# Notebook on a minibinder for the ribosomal silencing factor RsfS

The target was the ribosomal silencing factor RsfS from *Desulfoluna*, possibly a single domain of it.

Target sequence: MTQELDPRLVSIIKAVKGRKAENIKVLDVRELTSYTDVFILASARSTRQAAAIGEYIKVELKKEEISPITVDGLSEGSWVLLDYGDVIVHVFYDETRDYYDLDGLWADAVVIDHEGIE

Starting binder, a 63-residue minibinder: MSEVERLVAGATRKQLKKLLRFAEETLEWIKKFPELVESFSTYRALVEEAKEMKRLAIEKLSQ

Predicted starting complex, target first:
Amino acid sequence: MTQELDPRLVSIIKAVKGRKAENIKVLDVRELTSYTDVFILASARSTRQAAAIGEYIKVELKKEEISPITVDGLSEGSWVLLDYGDVIVHVFYDETRDYYDLDGLWADAVVIDHEGIE
Amino acid sequence: MSEVERLVAGATRKQLKKLLRFAEETLEWIKKFPELVESFSTYRALVEEAKEMKRLAIEKLSQ
């Protein structure tokens, strides 16, 4: 199943998992919006940890020549948003994720199984 | 043609209702957190898309 995924998405998922991000969801959003294809939601236990995970993802993906179009959300340390175009990665301080309830907003998205991806 | 126009043009009536529902949910969600439009370009773009989707989907569903 996971071996049929776009290699680019697989690389991004591996980077997200590589620094112990928590509560990871990978969402196919193409039935809900035209803005992007995939949303990745992930959490960290502190704003400093969320920033560290975001930096890790960026550095690891650059080794594969995958660079984000936009990096946002470091001003408060609550959100780190890495826009790779077809995939948008969110690393939240866990309280920020709960407060905005993005999981609820995107509840109808198709969930992509990522457990086989390490 | 915009990406929203393309998606609406190719959608079945069932798909349009789903797109419209999500656009409406997005616009209701952002009312609770208006600061997001100013803080993140991604959420500003999503809200603008939701407005366009709502308008186009309602128009097409009324045909």

Every statement about binding in these notes, like every structure behind it, comes from computer prediction and not from measurement.

## Tyrosine in place of Trp29

Following the mutation to tyrosine in place of Trp29, the target was predicted to be bound as well as by the reference, here the starting binder. Trp29 sat on the binder's helix 2, against Leu102 and Leu105 of the target, with a hydrogen bond to the backbone of the target's Tyr100. Tyrosine made all of these contacts too. The binder's Glu49 lost its packing against the target's Thr33, at no visible cost. Tyrosine is also aromatic and can hydrogen bond, which probably explains the even result. Trp29 stayed in the reference.

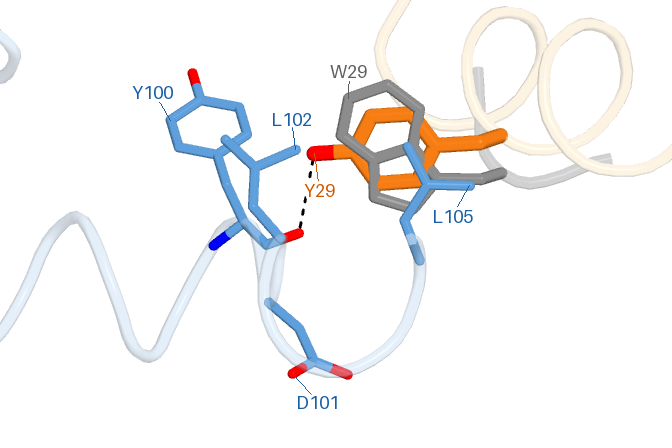
Close-up of tyrosine in place of the binder's Trp29, with the old side chain in gray, the new one in orange and the target's Tyr100, Asp101, Leu102 and Leu105 in blue. Throughout, dashed lines are the polar contacts of just the one model drawn; some don't hold up in repeat predictions, and the text doesn't count them.

## Valine in place of Leu36

Introducing valine in place of Leu36 was predicted to raise binding to the target, by a plain margin. Leu36, on helix 3 of the binder, lay against the target's Trp79 and Tyr100, and the smaller valine touched the same two residues. Elsewhere, the binder's Thr42 now reached the target's Ile88, and its Tyr43 reached Phe39. The contacts at position 36 itself did not explain the gain. The new ones nearby may have contributed, but this design could not show that they did. Val36 was carried forward into the reference.

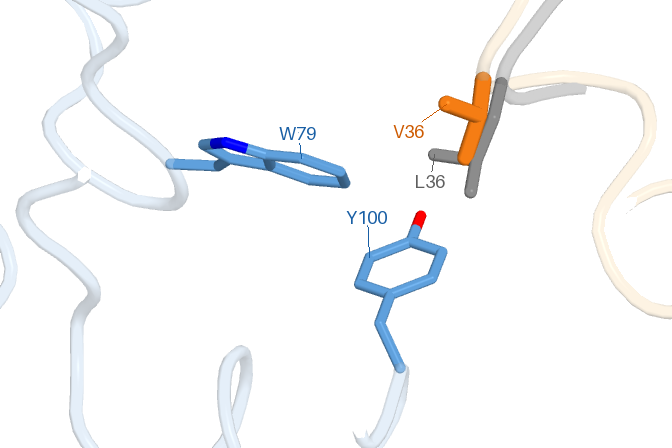
Close-up of valine in place of the binder's Leu36, beside Trp79 and Tyr100 of the target.

## Tyrosine in place of Phe33

The mutant with tyrosine in place of Phe33 was expected to bind the target just as the reference did. Phe33, in a loop of the binder, stacked its bulk against the target's Tyr99 and Tyr100. Tyrosine kept both neighbors and added a hydrogen bond to the backbone of Tyr99. The extra bond brought no predicted gain, perhaps because a polar group gives up contact with water to form it. Phe33 was retained.

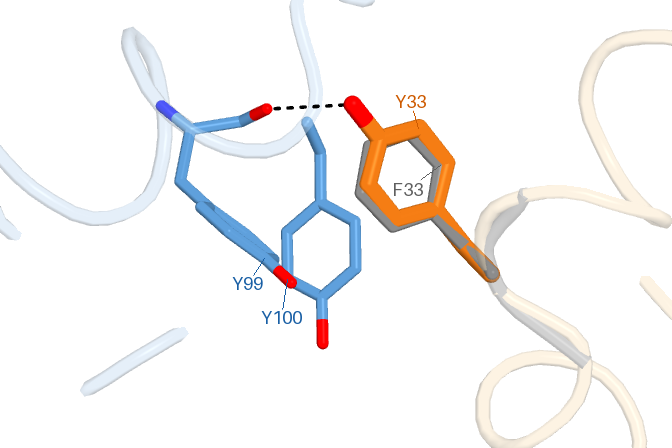
Close-up of tyrosine in place of the binder's Phe33, beside Tyr99 and Tyr100 of the target.

## Lysine in place of Glu25

When lysine was introduced in place of Glu25, the modelled complex with the target was plainly tighter. Glu25, on helix 2 of the binder, had sat close to the target's Asp108, two negative charges near each other. Lysine removed that clash of charge, formed hydrogen bonds to the backbone of the target's Gly104 and Leu105, and lay against Leu105. The binder's Tyr43 also gained a hydrogen bond to the target's Trp106. Relief of the repulsion probably helped, though its share could not be separated from that of the new bonds. Lys25 joined Val36 in the reference.

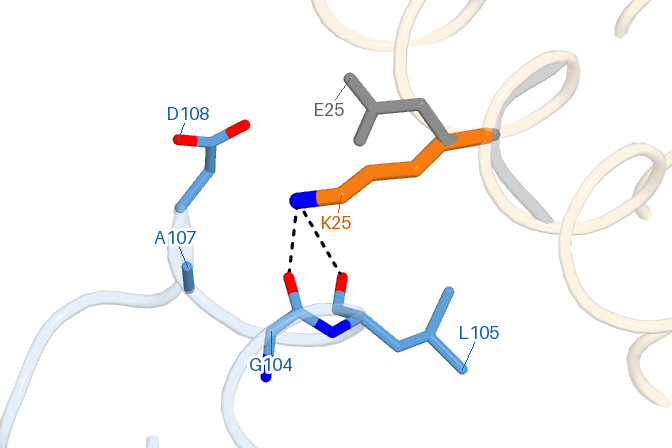
Close-up of lysine in place of the binder's Glu25, beside Gly104, Leu105, Ala107 and Asp108 of the target.

## Arginine in place of Ser39

The variant with arginine in place of Ser39 was predicted to keep its affinity. Ser39, at helix 3 of the binder, had made only a marginal contact with the target's Asp72. Arginine reached further, forming a salt bridge with the target's Glu76 and a hydrogen bond to Ser78. Two new polar contacts thus came with no predicted improvement. One possible reason is that a long, flexible, charged side chain pays to be held in place and to shed water. Ser39 was left as it was.

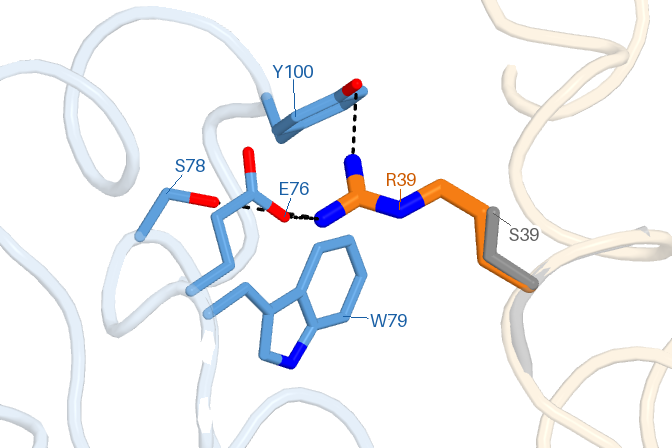
Close-up of arginine in place of the binder's Ser39, with Glu76, Ser78, Trp79 and Tyr100 of the target.

## Tyrosine in place of Phe33, now alongside Lys25

Following the mutation to tyrosine in place of Phe33, repeated on the reference that now held Lys25, the target was again predicted to be bound as well as by the reference. The contacts repeated too: Phe33 had rested on the target's Tyr99 and Tyr100, and tyrosine did the same while hydrogen bonding to the backbone of Tyr99. The change at position 25 had not altered the verdict. An aromatic ring seemed to meet the need here with or without the hydroxyl. Phe33 stayed.

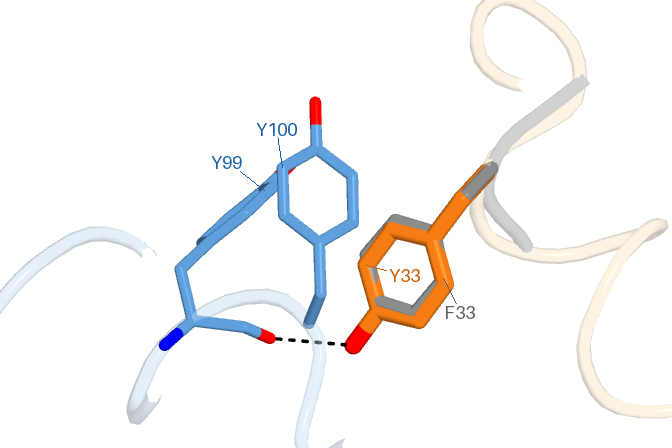
Close-up of tyrosine in place of the binder's Phe33 in the Lys25 background, beside the target's Tyr99 and Tyr100.

## Isoleucine in place of Ala45

Introducing isoleucine in place of Ala45 was predicted to leave binding to the target intact. Ala45, on helix 4 of the binder, touched the target's Tyr35, and so did the bulkier isoleucine. Around it, the binder's Lys25 gained a salt bridge with the target's Asp108, while Thr42 lost its hydrogen bond to Asp83 and its contact with Ile88. These gains and losses may have offset one another. Ala45 remained in the reference.

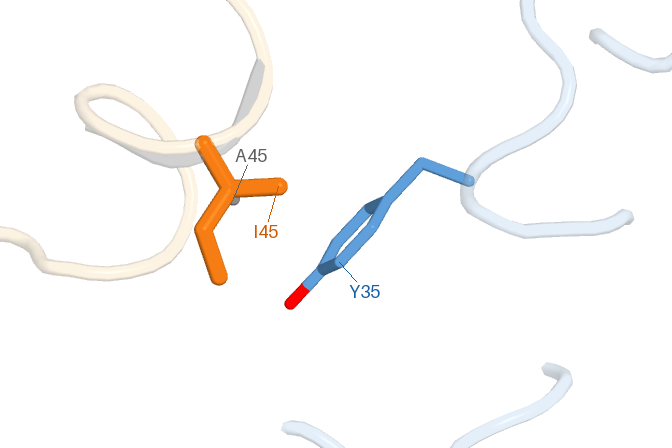
Close-up of isoleucine in place of the binder's Ala45, beside Tyr35 of the target.

## Asparagine in place of Glu3

The mutant with asparagine in place of Glu3 was expected to bind the target just as the reference did. Glu3, on helix 1 of the binder, stood at the fringe of the interface, with only a slight contact to the target's Ser34. Asparagine was no more engaged. The binder's Lys25 picked up a salt bridge with the target's Asp108, again without a predicted gain. A side chain that meets so little of the target probably has little influence on binding. Glu3 was kept.

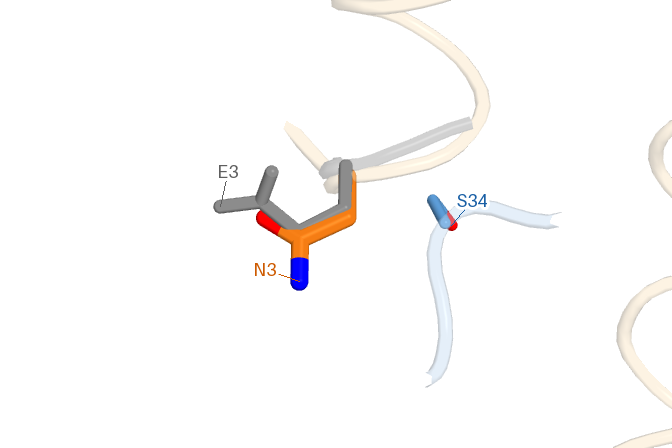
Close-up of asparagine in place of the binder's Glu3, near Ser34 of the target.

## Glutamine in place of Glu35

When glutamine was introduced in place of Glu35, the modelled complex with the target was no different. Glu35, on helix 3 of the binder, hydrogen bonded to the target's Tyr100, and the uncharged glutamine did likewise. The binder's Tyr43 lost its contact with the target's Phe39. Glutamine is about the same size and still polar, so the negative charge appeared to be unnecessary for this contact. Glu35 stayed in place.

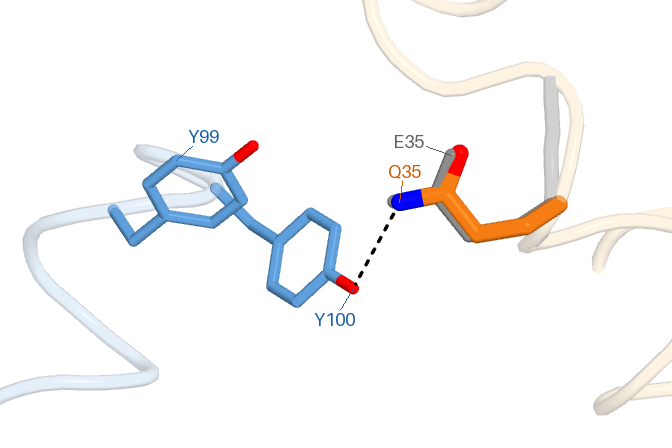
Close-up of glutamine in place of the binder's Glu35, beside Tyr99 and Tyr100 of the target.

## Glycine in place of Glu35

The variant with glycine in place of Glu35 was predicted to keep its affinity. This was a harsher test of the same position: glycine has no side chain, and the hydrogen bond to the target's Tyr100 disappeared with nothing lasting in its place. The binder's Trp29 did gain contact with Tyr100, which may have made up for part of the loss. The simplest reading is that the Glu35 bond contributed little to predicted binding. The reference kept Glu35.

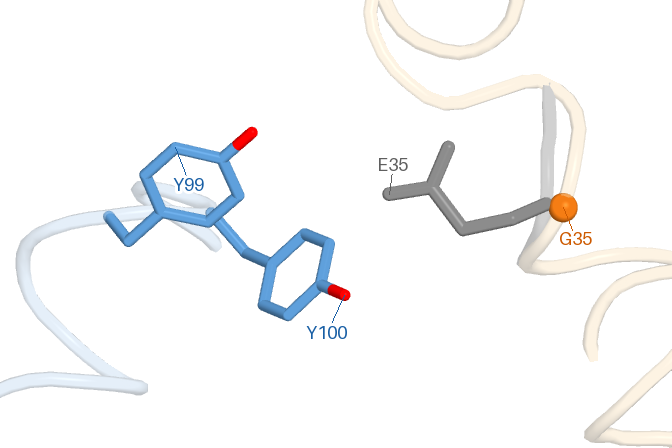
Close-up of glycine in place of the binder's Glu35, beside Tyr99 and Tyr100 of the target.

## Arginine in place of Lys25

Following the mutation to arginine in place of Lys25, the target was predicted to be bound as well as by the reference. Lys25 had hydrogen bonded to the backbone of the target's Gly104 and Leu105 and rested on Leu105. Arginine still rested on Leu105, but exchanged the backbone bonds for a salt bridge with Asp108. The two side chains share a positive charge, which probably suits the neighborhood of Asp108 whichever contacts form. Lys25 was retained.

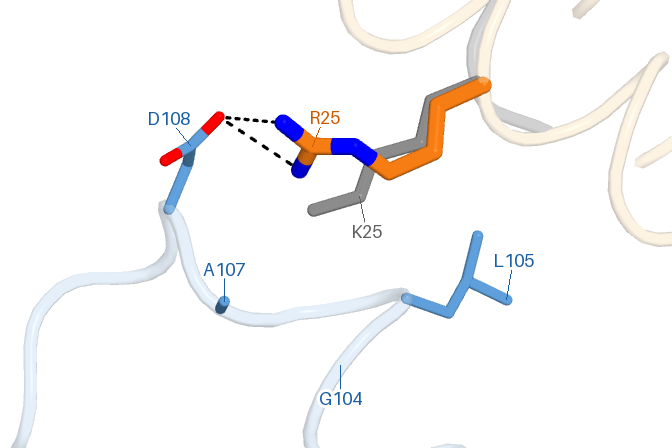
Close-up of arginine in place of the binder's Lys25, with Gly104, Leu105, Ala107 and Asp108 of the target.

## Isoleucine in place of Glu3

Introducing isoleucine in place of Glu3 was predicted to leave binding to the target intact. Here a charged residue gave way to a greasy one, yet the contact with the target's Ser34 was as faint as before. Together with the asparagine result, this suggested that position 3 lay too far out for its chemistry to matter much. Glu3 remained.

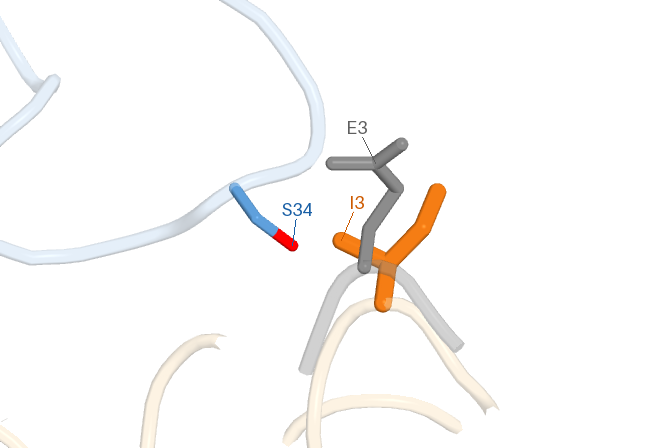
Close-up of isoleucine in place of the binder's Glu3, near Ser34 of the target.

## Valine in place of Thr42

The mutant with valine in place of Thr42 was expected to bind the target just as the reference did. Thr42, on helix 4 of the binder, touched the target's Tyr35, Leu81 and Ile88 and hydrogen bonded to Asp83. Valine, similar in size but unable to form that bond, kept the three contacts and also lay against Asp83. The retained nonpolar contact probably compensated for the missing bond. Thr42 stayed.

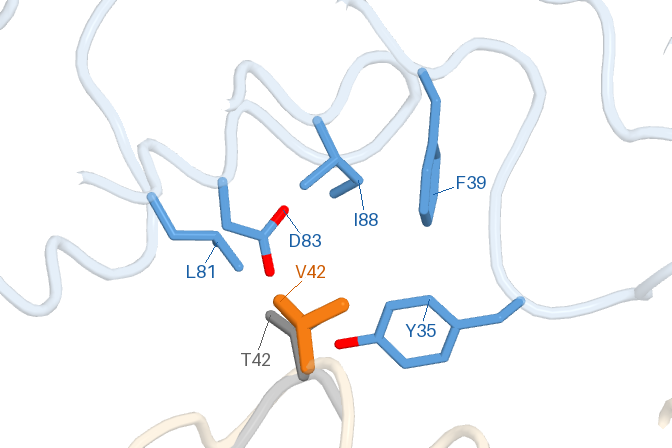
Close-up of valine in place of the binder's Thr42, with Tyr35, Phe39, Leu81, Asp83 and Ile88 of the target.

## Tryptophan in place of Phe22

When tryptophan was introduced in place of Phe22, the modelled complex with the target was plainly weaker. Phe22, on helix 2 of the binder, nestled among the target's Leu32, Leu105 and Trp106. Tryptophan kept Leu32 and Trp106 but lost Leu105, touching Thr33 instead. The binder's Leu46 gained contact with the target's Phe39, which did not rescue the design. The larger ring system probably fitted this greasy site less well. Phe22 was kept.

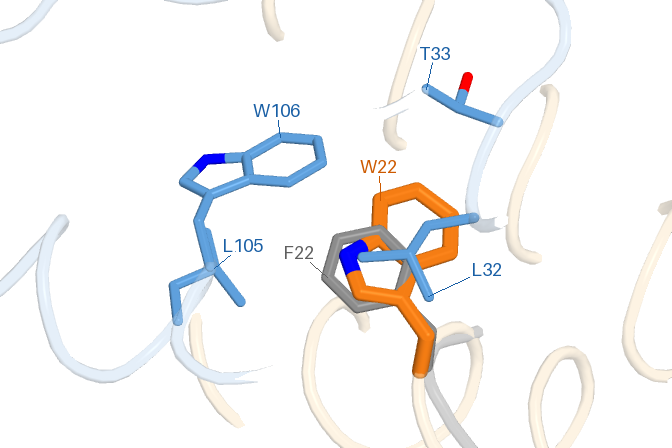
Close-up of tryptophan in place of the binder's Phe22, with Leu32, Thr33, Leu105 and Trp106 of the target.

## Histidine in place of Phe40

The variant with histidine in place of Phe40 was predicted to keep its affinity. Phe40, in a loop of the binder, covered the target's Asp72, Trp79 and Leu81. Histidine touched all three and hydrogen bonded to the backbone of Trp79. Nearby, the binder's Ser41 formed hydrogen bonds to Asp72 through both its backbone and its side chain, and Trp29 reached Tyr100. Histidine is aromatic but less greasy, so the added polar contacts may only have balanced what was lost. Phe40 stayed.

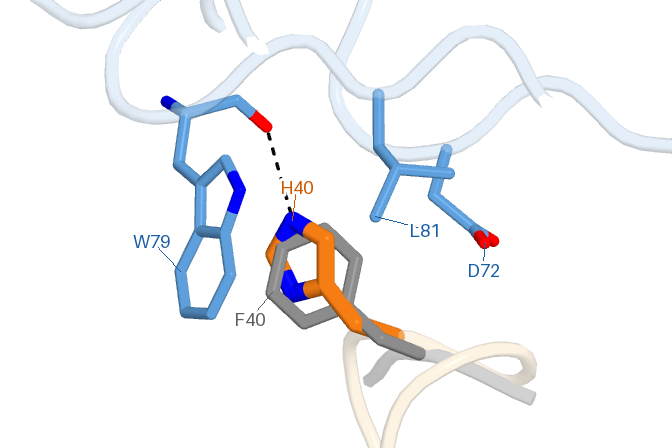
Close-up of histidine in place of the binder's Phe40, beside Asp72, Trp79 and Leu81 of the target.

## Phenylalanine in place of Leu46

Following the mutation to phenylalanine in place of Leu46, the target was predicted to be bound worse than by the reference, by a plain margin. Leu46, on helix 4 of the binder, lay against the target's Tyr35 and Trp106. Phenylalanine held both and added Thr33. Meanwhile the binder's Tyr43 lost its hydrogen bond to Trp106, and Glu49 lost its packing on Thr33. The bulkier ring probably disturbed its neighbors. Leu46 was retained.

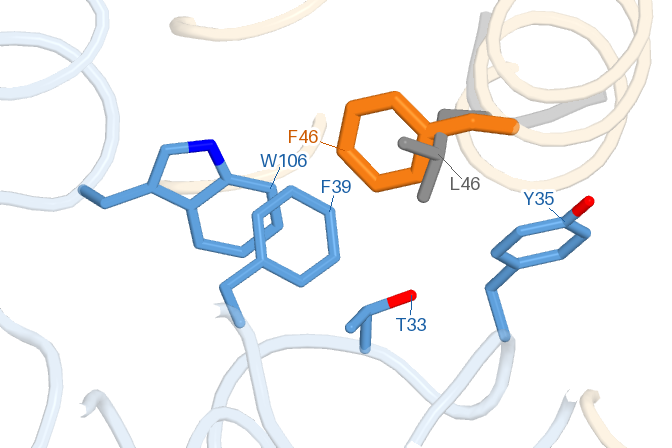
Close-up of phenylalanine in place of the binder's Leu46, with Thr33, Tyr35, Phe39 and Trp106 of the target.

## Valine in place of Ala45

Introducing valine in place of Ala45 was predicted to leave binding to the target intact. Valine rested on the target's Tyr35, as alanine had. The binder's Thr42 lost its hydrogen bond to Asp83, a bond whose absence had also gone unpunished with valine at position 42. Extra bulk on Tyr35 seemed to add nothing of value. Ala45 stayed.

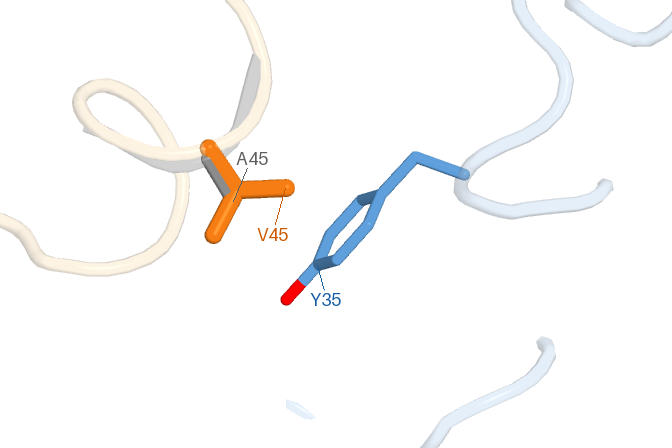
Close-up of valine in place of the binder's Ala45, beside Tyr35 of the target.

## Histidine in place of Phe33

The mutant with histidine in place of Phe33 was expected to bind the target just as the reference did. Histidine kept company with the target's Tyr99 and Tyr100, as phenylalanine and tyrosine had, and the binder's Trp29 gained contact with Tyr100. All three side chains are aromatic, which is probably the property that counts here. Phe33 remained.

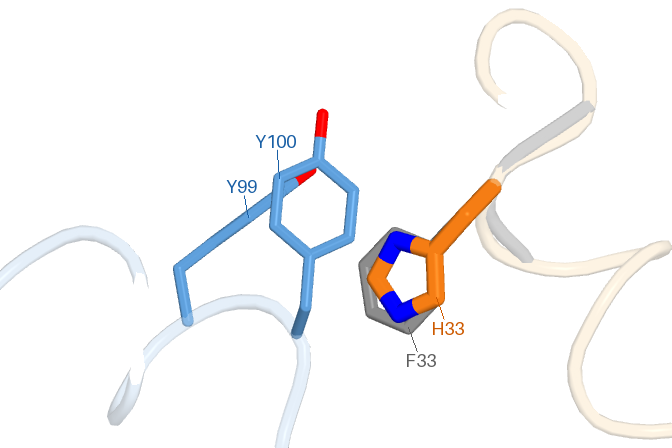
Close-up of histidine in place of the binder's Phe33, beside Tyr99 and Tyr100 of the target.

## Tryptophan in place of Ala45

When tryptophan was introduced in place of Ala45, the modelled complex with the target was no different. Even this very large side chain met only the target's Tyr35. The binder's Thr42 lost its hydrogen bond to Asp83 and its contact with Ile88, and Tyr43 lost Phe39. Position 45 probably has room for bulk, but bulk earned nothing there. Ala45 was kept.

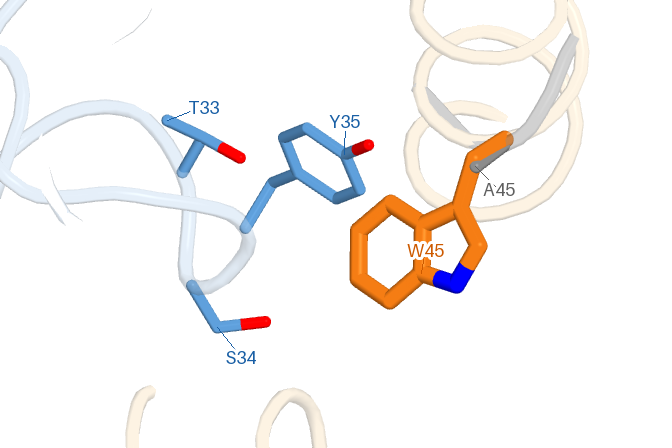
Close-up of tryptophan in place of the binder's Ala45, with Thr33, Ser34 and Tyr35 of the target.

## The best design and what this target wants

The overall best was the reference carrying Val36 and Lys25, predicted to bind far better than the starting binder.

Final binder: MSEVERLVAGATRKQLKKLLRFAEKTLEWIKKFPEVVESFSTYRALVEEAKEMKRLAIEKLSQ

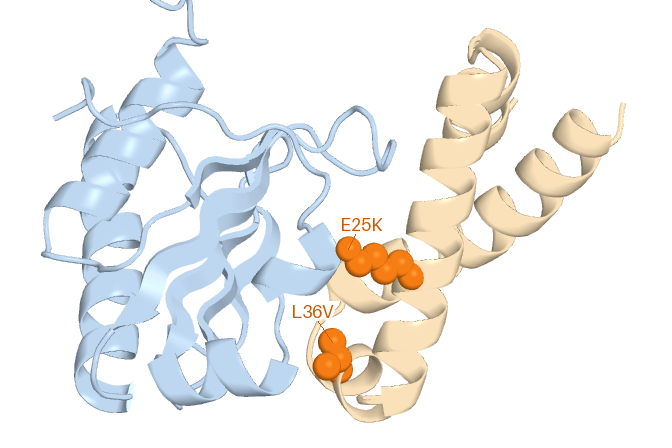
The whole final complex, with the target in pale blue, the binder in pale orange and the side chains that differ from the start as orange spheres.

The predictions favor a mostly greasy, aromatic interface with a positive charge at one edge. On the binder's helices 2 and 4, Phe22 and Leu46 both meet the target's Trp106, and these were the sensitive positions. Phenylalanine suited the first and leucine the second; a larger ring at either is best avoided.

Position 25, near the target's Asp108, calls for a positive side chain. Lysine and arginine were predicted to serve equally well, while glutamate was worse. Position 36, against Trp79 and Tyr100, favored valine over leucine, for reasons the contacts leave open.

Aromatic side chains suit positions 29, 33 and 40, where the swaps tried were all aromatic and all held predicted binding. Whether a non-aromatic residue would do there was not tested. Position 42 accepts threonine or valine, so its hydrogen bond to Asp83 looks dispensable.

Positions 3, 35 and 45 tolerated every change tried, and arginine at position 39 brought no gain. New hydrogen bonds or salt bridges are therefore not worth pursuing for their own sake. The predictions favor removing like charges that face each other and keeping the greasy contacts well fitted.